Single-residue replacements in a minibinder designed against acylphosphatase

The target is acylphosphatase from Lactobacillaceae.

Target sequence: MRAVTLQASGRVQGVGFRWATKVAADKCGVNGIVRNLMDGSVFIEAEGEDQRVQVFIDVIKQSPTDFGKVNKLIVNDVEPQNYHNFRITN

Starting minibinder sequence: DEPLTEEERAFEERMLRRFSEAYREIRRAERESPAAAWRVVRRRVRTMSRLAAERGRSDLASAVRSFERFWRRRGVARGLTEEELAQ

This is the structural model for those sequences.
Amino acid sequence: MRAVTLQASGRVQGVGFRWATKVAADKCGVNGIVRNLMDGSVFIEAEGEDQRVQVFIDVIKQSPTDFGKVNKLIVNDVEPQNYHNFRITN
Amino acid sequence: DEPLTEEERAFEERMLRRFSEAYREIRRAERESPAAAWRVVRRRVRTMSRLAAERGRSDLASAVRSFERFWRRRGVARGLTEEELAQ
């Protein structure tokens, strides 16, 4: 079990990034949340099997949507929250 | 929880493509005016919101509302008037 937070900066709002993140999370088999931050970045919590979390990080880094662009990605390992699904929150 | 069915996965991926298509069309319309872009936003958001409601997908509905909010804010910053917003 690995749990991370991600903060993605770049062209990550107005491009369907949060929806794309949820789609990616479901494909990777990770649980957590995604939400927009006021500074224009996107915040993600993701947890699951170590390798699945790493694949998910790689997907986000390369942007999960066609017109998104991640210029900076901050990754921190954290304690699991024991999510049972992946949700978009506001 | 149960894994997504093939049909549910196809729907999610189709909606992802709709966001991309909407973005492209909105950016093209921005070259003409903020009002032209806003008309595209309203049309695309109406369609995506209807699809979300048909599927009972409140998560998609939330994502569509955030998409609209971003483009509304951007349009206002670029001179979109209250009259144009209402149209």

All structures and effects on binding described here are computed predictions, not measurements.

The first mutant carries W71F in helix 3 of the binder, where the tryptophan lies against target G14 and hydrogen bonds to its backbone. Predicted affinity falls sharply relative to the starting design, and no reliable binding geometry emerges. Phenylalanine is smaller and lacks the indole NH, so the lost hydrogen bond, reduced packing or both may be responsible.

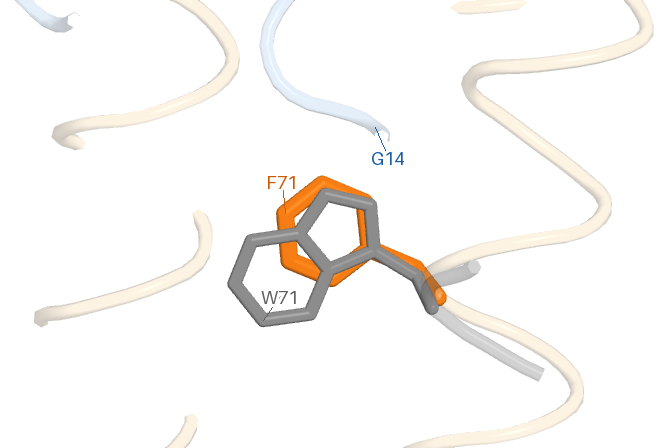
W71F beside target G14, with the old side chain in gray, the new one in orange and the target in blue. These views use one predicted model apiece and draw its polar contacts as dashes; the text follows the consensus of the predictions, so the two can differ.

In helix 1, F19L replaces a ring that rests on target G16 and W19. The modelled interface deteriorates severely, and the binder can no longer be placed with confidence. Leucine is hydrophobic too, but probably cannot reproduce the broad, flat contact of an aromatic ring.

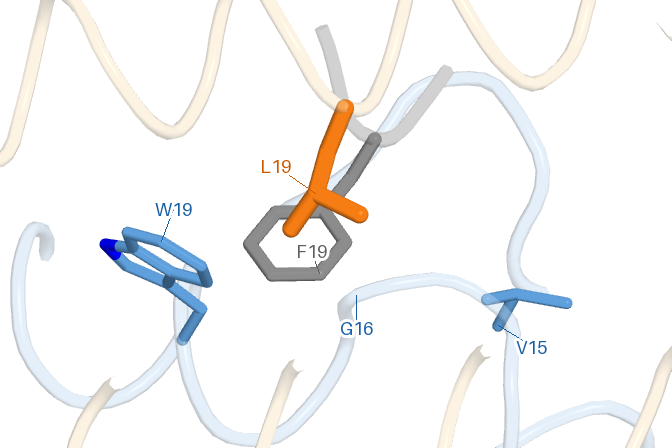
F19L with target V15, G16 and W19.

Binder F67, which touches target G14 from helix 3, becomes valine in F67V. A large fall in predicted affinity follows. Valine still reaches G14, but its short, branched side chain may fill the space poorly or support the helix less well.

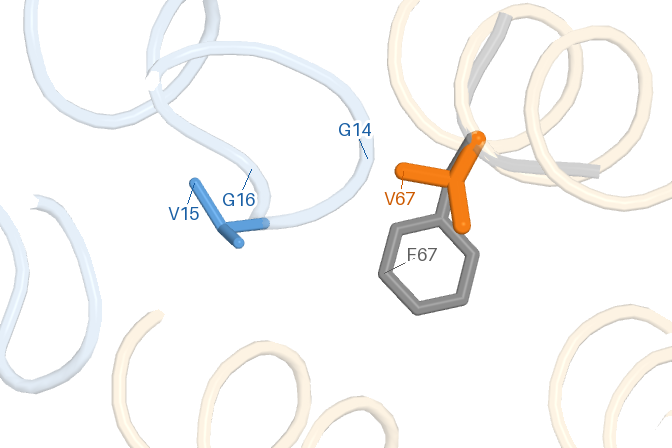
Binder F67V with target G14, V15 and G16.

F67Y adds a hydroxyl to the same binder ring beside target G14. Predicted affinity is essentially unchanged, and the starting design is retained. Tyrosine contacts target G14 and V15, and its advantage over valine suggests that the ring matters here.

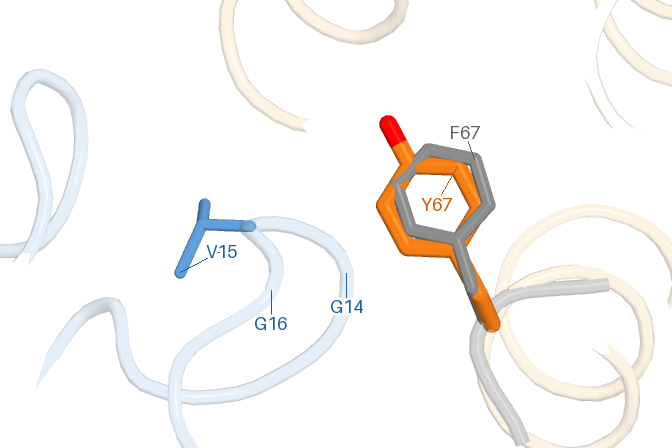
Binder F67Y with target G14, V15 and G16.

One helical turn along, F70Y alters a residue that lies against target Q13 and G14. The modelled interface improves, and this mutant becomes the best design so far. Tyrosine touches the same residues, so the contacts do not explain the gain, although a hydroxyl may suit the polar groups of this loop.

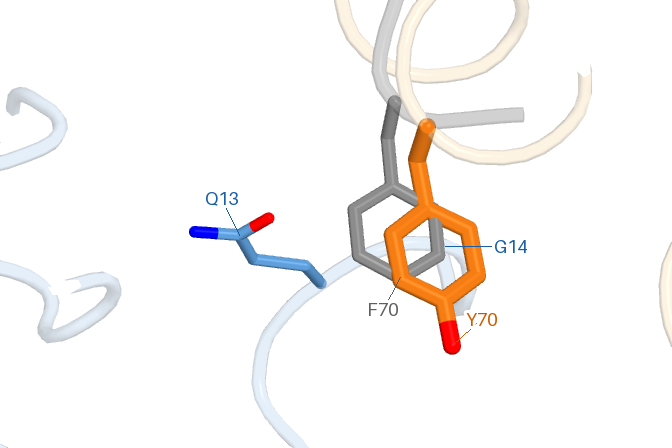
F70Y with target Q13 and G14.

With F70Y in place, Y23A removes a helix 1 ring that contacts target V15 and F67. Predicted affinity falls steeply. Alanine keeps both neighbours, while binder S20 loses contact with target F67 and binder S62 loses its hydrogen bond to target N90. Binder R27 now touches target F67, and binder D59 forms a salt bridge with target K22. These shifts suggest an unfavourable resettling of the interface.

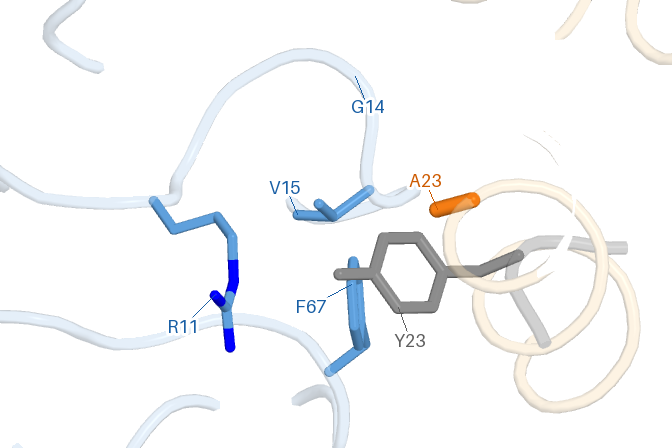
Y23A with target R11, G14, V15 and F67.

E12N replaces a helix 1 glutamate that meets target W19 through packing and a backbone hydrogen bond, forms a salt bridge with target K22 and sits near the like-charged target D26. The modelled interface deteriorates markedly. Asparagine preserves the W19 interactions, but the salt bridge disappears, as does the bond between binder S62 and target N90. In this design, those losses appear to outweigh any relief of repulsion.

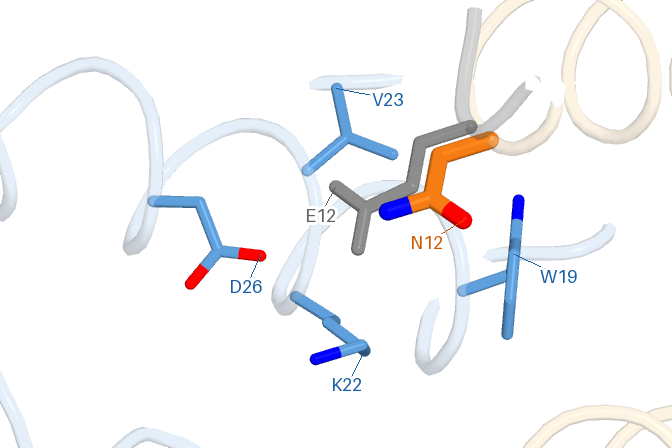
E12N with target W19, K22, V23 and D26.

F19L is next made in the design carrying F70Y, where the ring still contacts target G16 and W19. Predicted affinity again falls far, with no dependable placement of the binder. This supports the inference that leucine cannot stand in for the ring.

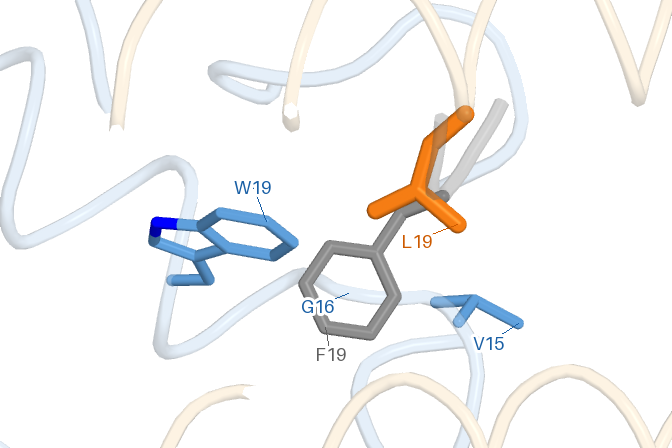
F19L with target V15, G16 and W19.

A63V enlarges a helix 3 residue that only grazes target W19 and I88. The modelled interface deteriorates. Valine makes contact with target R18 and I88, but binder L16 loses its contact with target W19, so the added bulk may disturb the packing around that tryptophan.

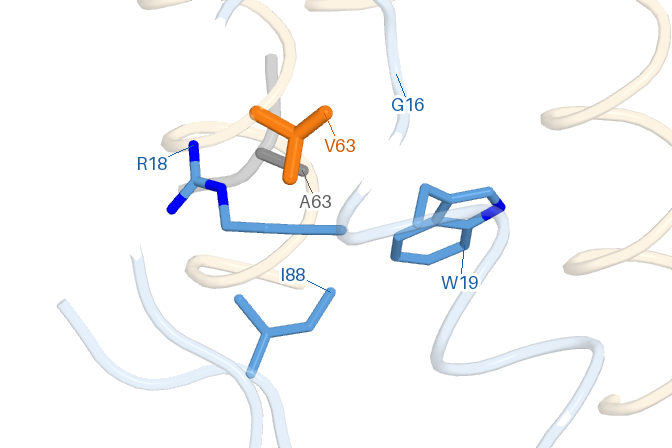
A63V with target G16, R18, W19 and I88.

Binder F67Y is now combined with F70Y, again changing the ring next to target G14. This time predicted affinity falls. Tyrosine touches target G14 and V15 just as before, so the contacts leave the difference unexplained. The neighbouring binder Y70 may make another hydroxyl harder to accommodate.

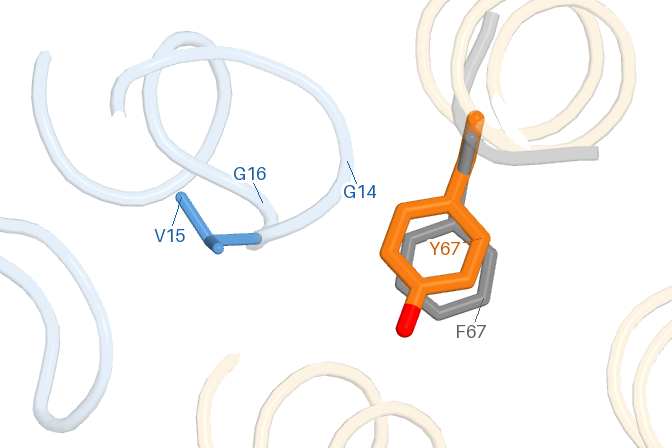
Binder F67Y with target G14, V15 and G16.

In helix 3, L60K puts a charged side chain in place of a leucine that sits against target W19. The modelled interface deteriorates greatly, leaving no trustworthy bound arrangement. A likely reason is that lysine cannot match the compact, nonpolar surface that leucine offers the indole ring.

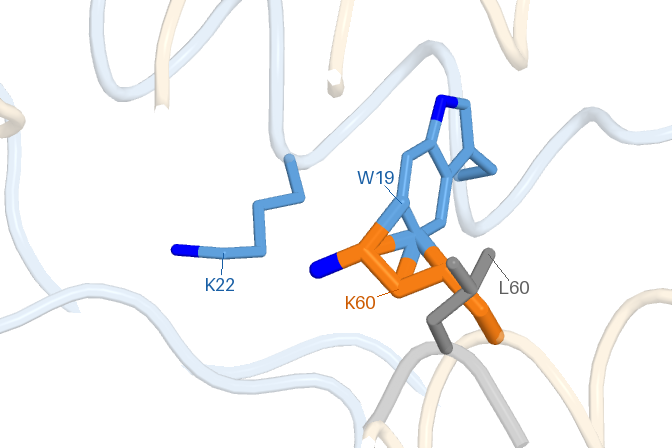
L60K with target W19 and K22.

S20N lengthens a small polar residue in helix 1 that touches target F67. Predicted affinity rises, and S20N joins F70Y in the best design so far. Asparagine lies against target D66 and F67 and hydrogen bonds to target T65 and D66, including the D66 backbone. These bonds probably more than offset a lost contact between binder L16 and target W19.

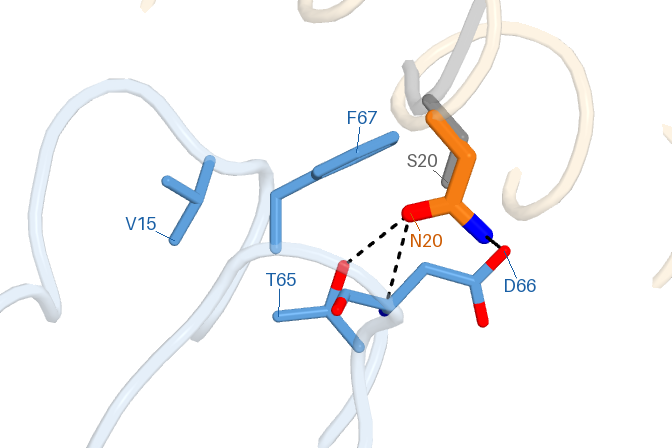
S20N with target V15, T65, D66 and F67.

In this updated design, W71F replaces a tryptophan that still contacts target G14 and bonds to its backbone. Once more predicted affinity falls sharply, and the binder's position becomes uncertain. The gains elsewhere apparently cannot compensate for losing the indole.

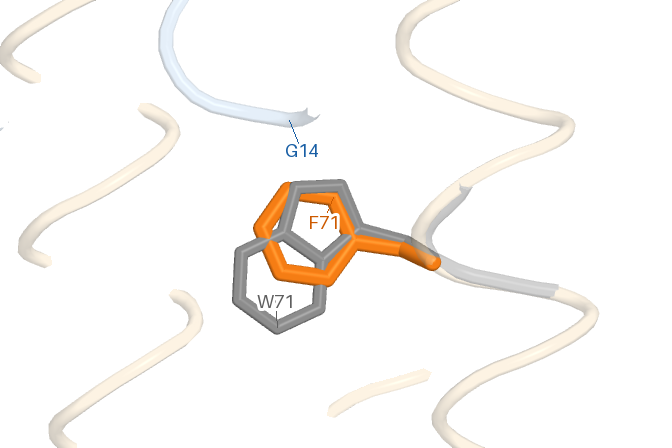
W71F beside target G14, with the mutant superimposed on the earlier design's pose.

L60V shortens the leucine against target W19 while keeping it nonpolar. The result is a severe deterioration of the modelled interface, with no convincing binding geometry. Together with L60K, this suggests that the site needs the reach and shape of leucine as well as its hydrophobicity.

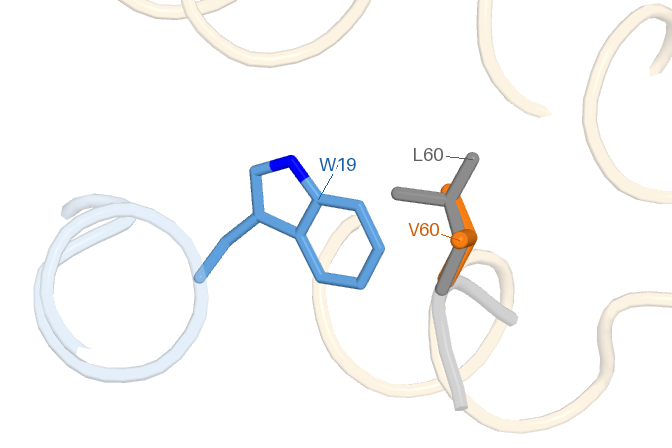
L60V with target W19.

Y23P introduces proline into helix 1, where tyrosine contacts target V15 and F67. The modelled interface improves, and the replacement is carried forward. Proline touches only target F67. Binder R24 gains a salt bridge to target D66, and binder R27 and R57 reach target F67 and W19, respectively. Binder N20 keeps its bond to the target D66 backbone but loses its other hydrogen bonds and its contact with target F67. Because alanine fares badly here, smaller size alone is an unlikely explanation, and proline may instead bend or reposition the helix.

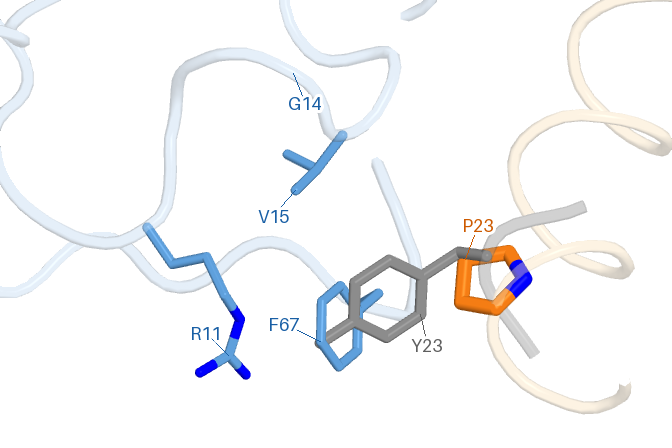
Y23P with target R11, G14, V15 and F67.

R24N changes the adjacent binder arginine, which now pairs with target D66. Predicted affinity holds about level, and the replacement is not kept. Asparagine makes no persistent contact with the target, suggesting that this salt bridge contributes little and is not the main benefit of Y23P.

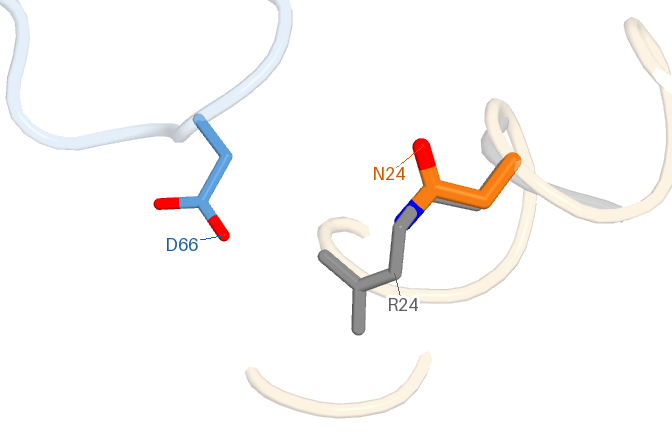
R24N with target D66.

E12N is then made in the best design so far, where the glutamate still engages target W19, pairs with target K22 and lies near target D26. The modelled interface is about as good as before, and glutamate is retained. Asparagine keeps the W19 interactions without the salt bridge, and binder E13 loses its salt bridge to target K27. Binder D59 takes over from binder R57 in touching target W19, and R57 no longer sits near the like-charged target K22. Relief of that repulsion may help explain why the replacement is now tolerated.

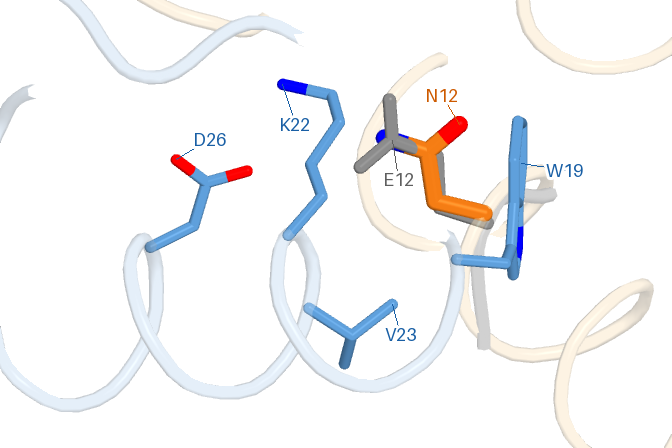
E12N with target W19, K22, V23 and D26.

The best design overall combines S20N, Y23P and F70Y. Its interface is modelled with confidence, and its predicted affinity is far above that of the starting design.

Final minibinder sequence: DEPLTEEERAFEERMLRRFNEAPREIRRAERESPAAAWRVVRRRVRTMSRLAAERGRSDLASAVRSFERYWRRRGVARGLTEEELAQ

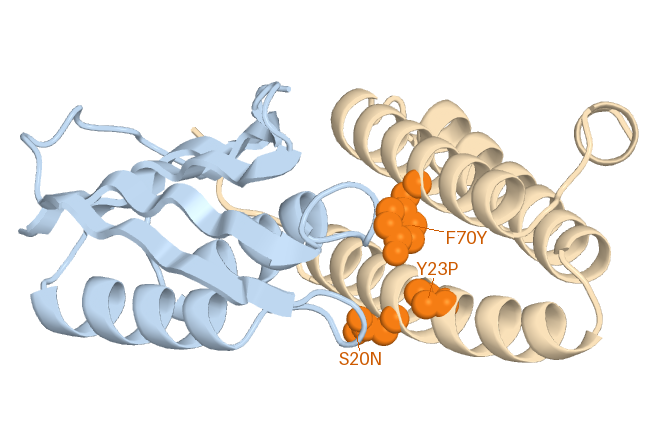
The final complex, with the target in pale blue, the binder in pale orange and the side chains that differ from the start as orange spheres.

The predictions favour a binder that surrounds target W19 with well-fitted hydrophobic side chains and covers the loop around target G14 with aromatic ones. At W19, this means phenylalanine at binder position 19 and leucine at 60, with a small alanine at 63. Along the loop, it means phenylalanine at binder position 67, tyrosine at 70 and tryptophan at 71. In the final model, binder W71 rests on target F67 and binder S66 bonds to the target G14 backbone, so the value of the tryptophan may extend beyond its earlier hydrogen bond.

Facing target D66 and F67, the predictions favour a hydrogen-bonding asparagine at binder position 20 and proline at 23, although the benefit of proline may be particular to this scaffold. Salt bridges matter less consistently, since binder R24 appears dispensable and the need for binder E12 depends on the rest of the design. The predictions argue against shrinking the binder's aromatic residues at 19, 67 and 71, shortening or charging position 60, enlarging 63, placing alanine at 23, and combining tyrosines at 67 and 70.